User: What surface does this minibinder cover on its target, a SnoaL-like protein from an unclassified Microbacterium?

Target: MSESLSRDAGHAILRLEYELLVRDFLDLLDEGCWRELRAFLHDDVAFVTSPHRRVEGRERVVSAVAEIREAFEVFRVRIVDIGFGSGSVFAQLGLSLGRSGDQRVEVLSFARFRMRDMQIVEWTQTYA

Starting binder: MSKKKKKKSKKSGKKKKKIEFVDEVLPYALERKRAKASKDDDDDEEDGGTVFLIIVDILEAALR

Predicted structure:
Amino acid sequence: MSESLSRDAGHAILRLEYELLVRDFLDLLDEGCWRELRAFLHDDVAFVTSPHRRVEGRERVVSAVAEIREAFEVFRVRIVDIGFGSGSVFAQLGLSLGRSGDQRVEVLSFARFRMRDMQIVEWTQTYA
Amino acid sequence: MSKKKKKKSKKSGKKKKKIEFVDEVLPYALERKRAKASKDDDDDEEDGGTVFLIIVDILEAALR
């Protein structure tokens, strides 16, 4: 009888840990802290933006994401909502972008994070 | 006594600024892609192409 409650508590703790981990990852992404951000990525991570567009490998993903951010002088990431489903963390994101002047362009985006060994092993990103 | 009417189209001005933003980012992204293509590193060239296309996706979303 108590074994079922122990298993349910284990799932709740894991869900909380995954969501907190992804929140920390997204905060580091927002700040551009590439060295610390690397620790959240599995060695075999894939960054995927379409069925046929992906970057694989921790160092290649960090490099690609850093280059994407550098194309914009301002690149801010805000979490609109975050949740756990089907073993993955899902996040609705607001991106605020700028290149010159004081204008900001807002882009809605969505991300899915698959976790392995407390690290991100797949990161799917779309822009709406 | 007559009233003055407002004759300002804010929609046109907002769209024009988004287009100017895209016009600033796109040449930079293209130059980065070209710089990577001139190197003798297949992984770097492939990633440069992928990064460029992702930046285009973001810019398309920005225009919507």

Expert: Its two helices cover a target helix running through Arg60 and Ala71, plus neighbouring strands and loops, where hydrophobic side chains lie among charged ones. All structures and binding effects here are computed, not measured.

User: Is the effect of the binder edits Lys17Phe, Asp43Glu, Thr50Phe and Ala62Ile on affinity positive, negative, or null?

Expert: Positive, as predicted, so this becomes the working design. Thr50 touched target Arg53 and Val55; Phe50 also reaches target Phe47, Thr49, Arg54 and Ala64. Ile62 packs against target Leu97, Val105 and Val107, where alanine hardly reached. Phe17 adds target Val105, and Glu43 forms a salt bridge with target Arg60. Fuller hydrophobic coverage probably helps, though no edit is isolated.

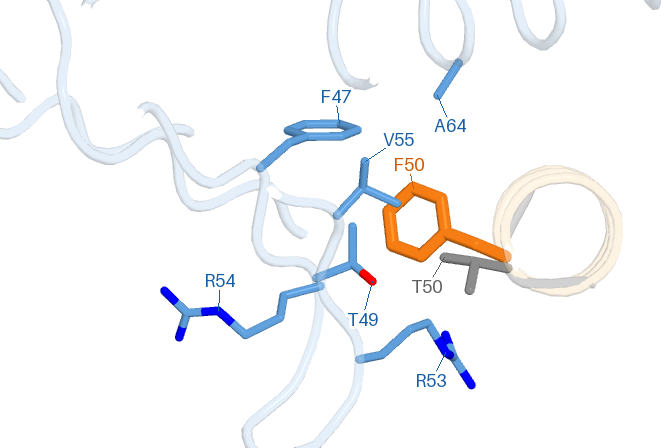
Thr50Phe beside target Phe47, Arg53 and Val55, with the old side chain gray, the new orange and the target blue. Only one of the repeated predictions is pictured each time, with dashes for its possible hydrogen bonds; some don't hold up in repeat predictions, and the text doesn't count them.

User: Do Lys3Glu, Ala37Lys, Val51Ala and Arg64Gln strengthen the binder's hold?

Expert: No, predicted binding weakens. Ala51 keeps target Glu67 but loses Ala64 and Ile68, and Gln64 loses arginine's hydrogen bond to the backbone of target Ala128. Binder positions 3 and 37 make no lasting contact either way.

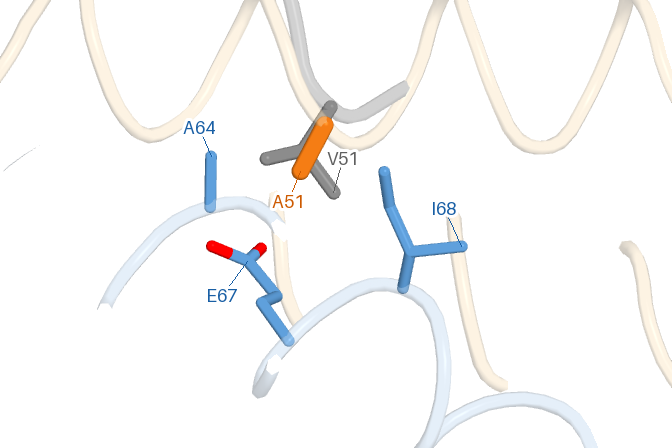
Val51Ala beside target Ala64, Glu67 and Ile68.

User: Do Glu24Asn, Asp47Lys, Phe50Tyr and Ile55Thr raise, lower, or preserve binding?

Expert: They lower predicted binding sharply, leaving no reliable placement. Lys47 puts a positive charge where aspartate paired with target Arg60, and Thr55 brings polarity where isoleucine met target Ile68, Ala71 and Phe72. Either could hurt, as could the other edits.

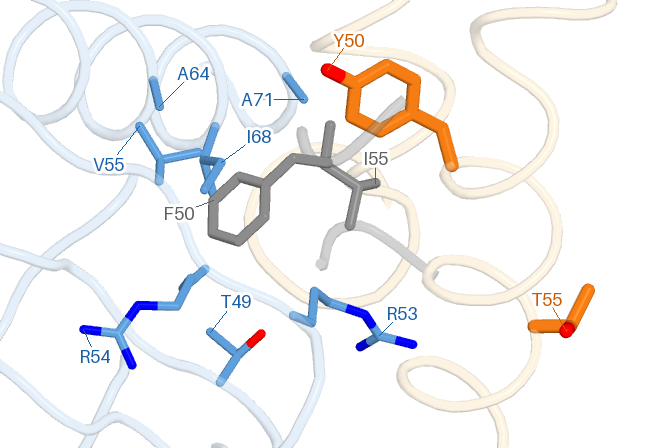
Phe50Tyr and Ile55Thr laid onto the earlier pose, near target Val55, Ile68 and Ala71.

User: What is the effect of Lys36Asn, Phe50Tyr, Leu53Phe and Ile55Gln?

Expert: Strongly negative in the prediction, with the binder's position uncertain. Asn36 gives up the charge that paired with target Glu67, and Phe53 adds bulk by target Arg53. Both this design and the previous one add polar groups at binder positions 50 and 55, a possible shared cause.

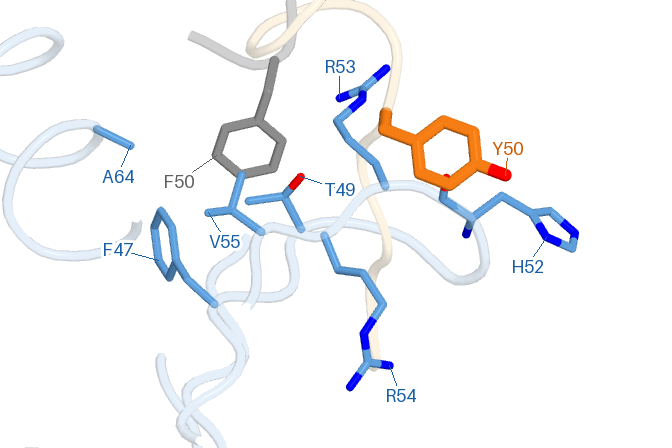
Phe50Tyr laid onto the earlier pose, near target Phe47, Arg53 and Val55.

User: Does Val51Ala alone strengthen the hold?

Expert: No, modelled binding gets weaker. Contacts with target Ala64 and Ile68 disappear again, as do salt bridges from binder Arg32 and Glu43. Valine's branches apparently fill space against the target helix that alanine leaves empty.

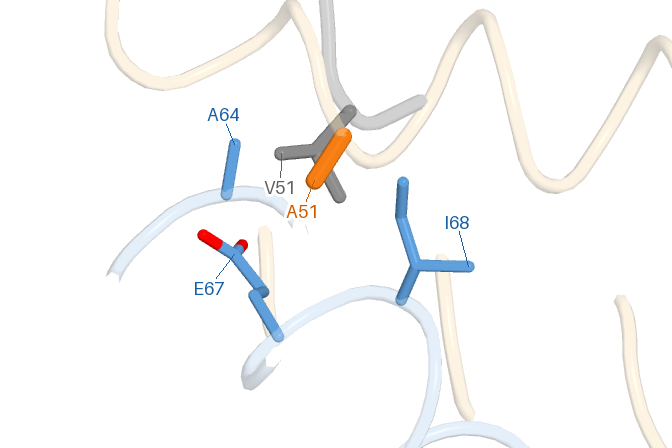
Val51Ala against target Ala64, Glu67 and Ile68.

User: Does Val25Glu raise, lower, or preserve binding?

Expert: It greatly lowers expected binding, and no dependable pose emerges. Valine lay against target Ala71, Phe72 and Arg99. Burying a carboxylate there probably costs more than pairing with the arginine could repay.

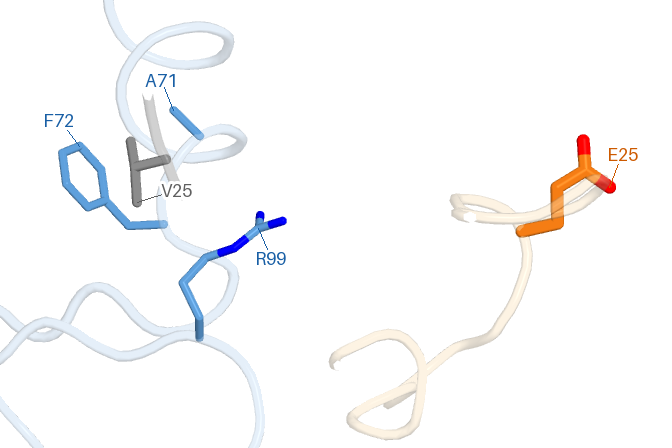
Val25Glu laid onto the earlier pose, near target Ala71, Phe72 and Arg99.

User: Is the effect of Leu59Tyr positive, negative, or null?

Expert: Negative, by a large predicted margin, with no trustworthy pose. Leucine rested on target Phe72; tyrosine's rigid ring and hydroxyl may not fit that space.

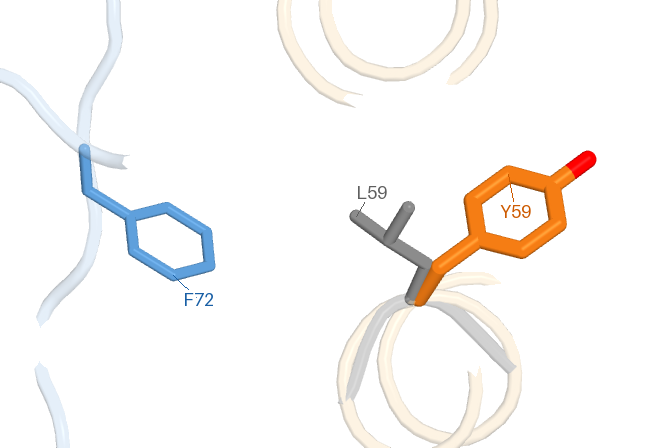
Leu59Tyr beside target Phe72.

User: Do Phe17Tyr, Glu24Met, Phe50Asn and Ile58Val tighten the grip?

Expert: No, computed binding is much weaker and the placement unresolved. Asn50 replaces a broadly contacting ring with a small polar group, while Val58 shortens a side chain that met target Phe72 and Tyr127. Lost packing is plausible, but the edits cannot be separated.

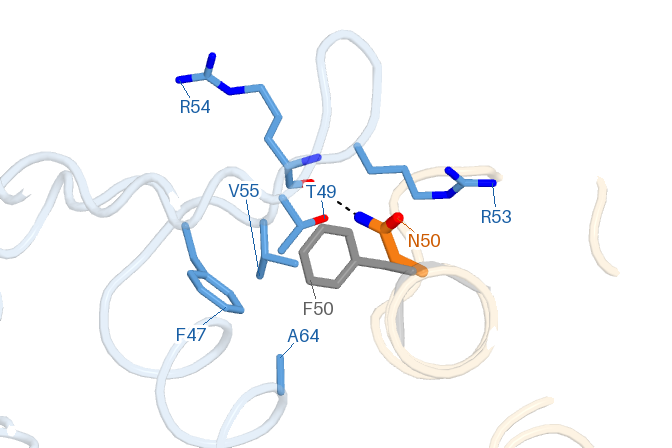
Phe50Asn near target Phe47, Arg53 and Val55.

User: Do Phe17Arg, Tyr28Pro, Arg32Asn and Asp47Ile raise, lower, or preserve binding?

Expert: They roughly preserve predicted binding, and the working design stays. Arg17 loses target Val105, Pro28 leaves target Ala71, and Asn32 drops the salt bridge to target Glu67. Ile47 trades its salt bridge for packing on target Arg60 and Ala64, which may offset those losses.

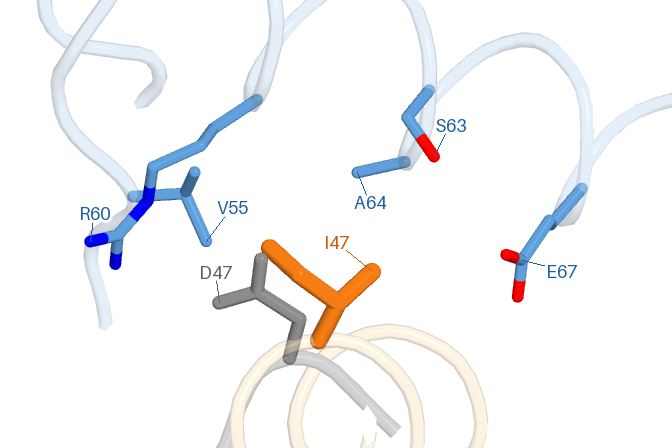
Asp47Ile near target Arg60 and Ala64.

User: How do Phe21Leu, Glu45Ala and Ile54Thr affect affinity?

Expert: The predicted effect is strongly negative, with no settled pose. Phe21 spanned target Phe72, Leu97, Gly98, Arg99 and Val105, and Ile54 met target Thr49, Ile68 and Tyr127. Glu45 had no stable contact. These contacts do not identify the cause.

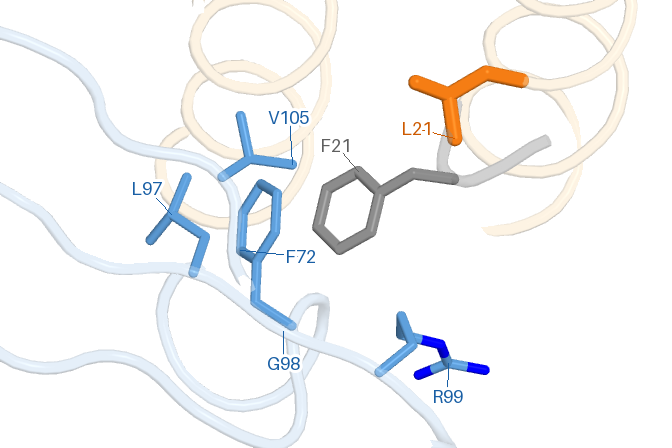
Phe21Leu laid onto the earlier pose, near target Phe72, Leu97 and Arg99.

User: Does Tyr28His strengthen binding?

Expert: No, predicted binding stays roughly level, and the edit is not kept. Tyrosine touched target Ala71, whereas histidine only grazes target Arg99, suggesting this position contributes little.

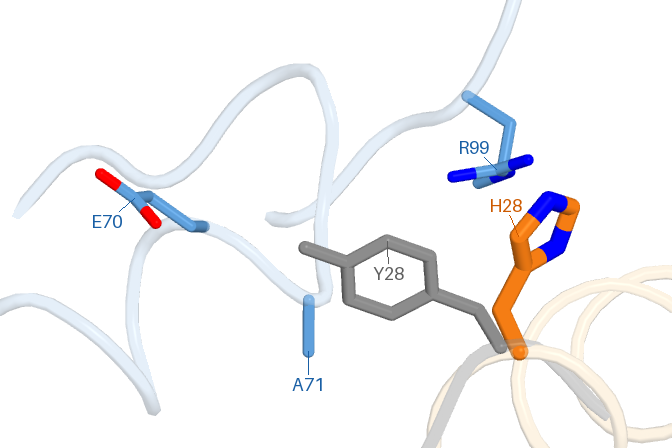
Tyr28His near target Glu70, Ala71 and Arg99.

User: Does Ile62Phe raise, lower, or preserve it?

Expert: It lowers modelled binding substantially. Isoleucine contacted target Leu97, Val105 and Val107; phenylalanine retains only Val105. A flat ring seems to fit these aliphatic side chains less well than a branched chain.

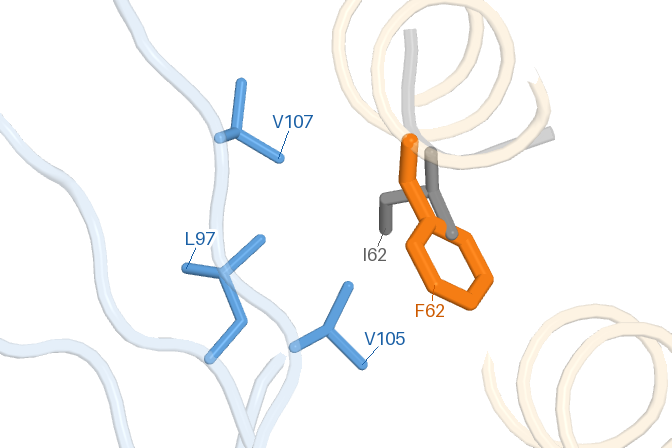
Ile62Phe near target Leu97, Val105 and Val107.

User: Is Phe21Leu alone positive, negative, or null?

Expert: Positive in the prediction, giving a new working design. Leucine keeps target Leu97, Gly98 and Arg99 but releases Phe72 and Val105. Binder Phe17 gains target Arg104 and binder Ile58 gains target Phe75, although binder Ile62 loses target Val107. The smaller side chain may let the helices settle better.

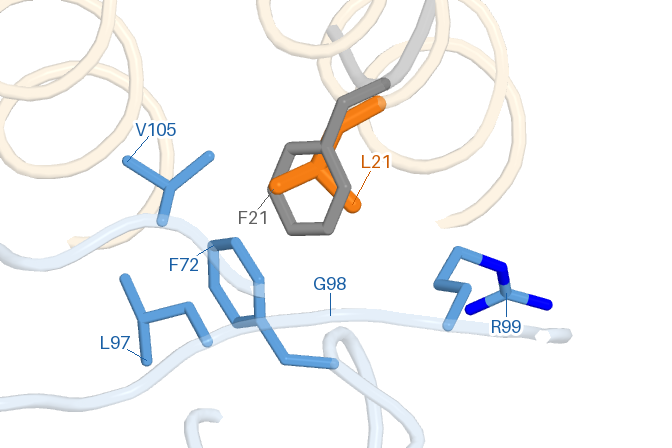
Phe21Leu among target Phe72, Leu97, Arg99 and Val105.

User: Does Ser2Asn strengthen the hold?

Expert: No, expected binding is about the same, so Ser2 stays. Neither side chain engages the target from this terminal loop.

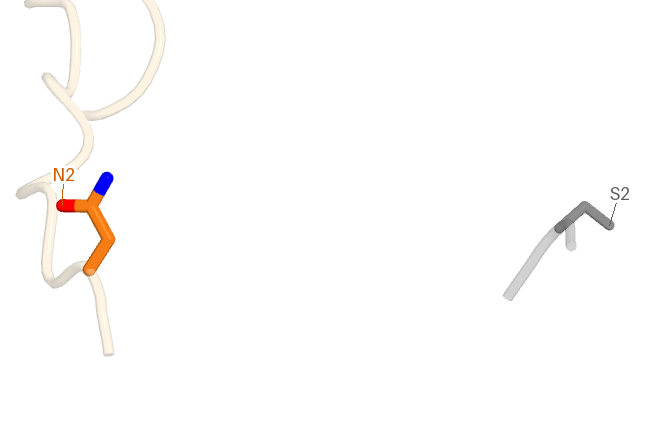
Ser2Asn, with the old binder laid onto the new pose and no target residue close enough to draw.

User: Do Phe17His, Leu21Ile, Tyr28Leu and Asp47Ser raise, lower, or preserve binding?

Expert: They lower it in the model. His17 loses target Arg104 and Val105, Ile21 exchanges target Leu97 and Arg99 for Phe72 and Val105, and Leu28 keeps target Ala71. Ser47 loses the salt bridge to target Arg60 without the packing isoleucine offered. These losses may add up.

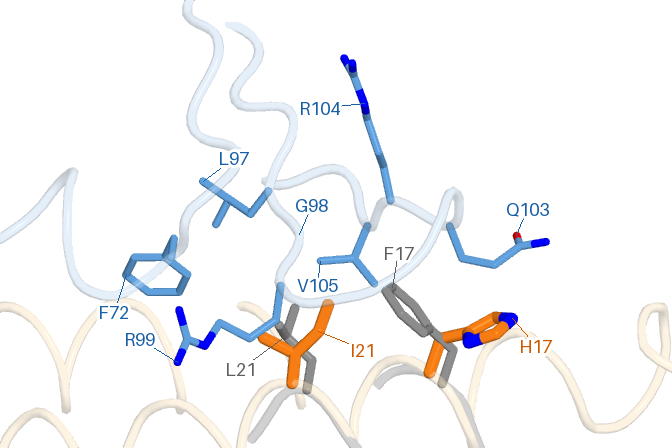
Leu21Ile and Phe17His near target Phe72, Leu97, Arg104 and Val105.

User: What is the effect of Lys14Phe, Gly48Met and Ile54Thr?

Expert: Positive for predicted affinity, and all are kept. From previously unengaged positions, Phe14 reaches target Val105 and Met48 reaches target Glu67, though binder Lys36 loses its salt bridge there. Thr54 retains isoleucine's contacts and adds a hydrogen bond to target Thr49, plausibly satisfying its hydroxyl. Credit cannot be divided. Since Leu21 and Thr54 coexist here, their earlier setback may reflect Glu45Ala or the different surrounding residues.

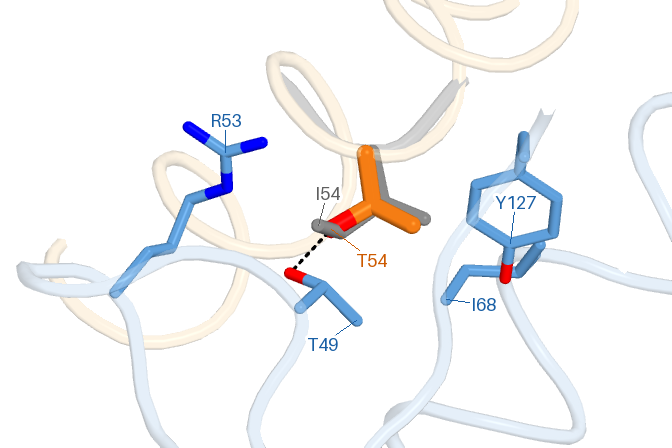
Ile54Thr near target Thr49, Arg53, Ile68 and Tyr127.

User: Which design is best overall?

Expert: This last one, with a confidently modelled interface and far better predicted binding than the start. It carries Lys14Phe, Lys17Phe, Phe21Leu, Asp43Glu, Gly48Met, Thr50Phe, Ile54Thr and Ala62Ile.

Final binder: MSKKKKKKSKKSGFKKFKIELVDEVLPYALERKRAKASKDDDEDEEDMGFVFLTIVDILEAILR

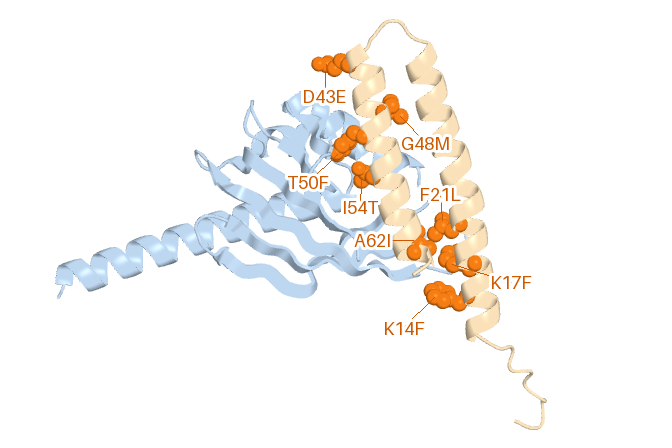
The final complex, target pale blue and binder pale orange, with side chains that differ from the start as orange spheres.

User: What does this target want from a binder?

Expert: The predictions favor well-fitted aliphatic side chains: binder Leu21 and Ile62 by target Leu97, Val25 and Leu59 on target Phe72, and Val51 against target Ala64 and Ile68. Single edits support each choice.

Evidence from combined edits favors binder Phe50 across the strands, Phe14 and Phe17 by target Val105, Met48 by target Glu67, isoleucines at 55 and 58, and Thr54 with a hydrogen-bond partner. Acidic binder residues at 43 and 47 complement target Arg60, though hydrophobic packing may substitute at 47. Binder positions 2 and 28 look tolerant.

The predictions argue against negative charge at binder position 25, shrinking 51, aromatic rings at 21, 59 or 62 and, less certainly, polar groups at 50 or 55.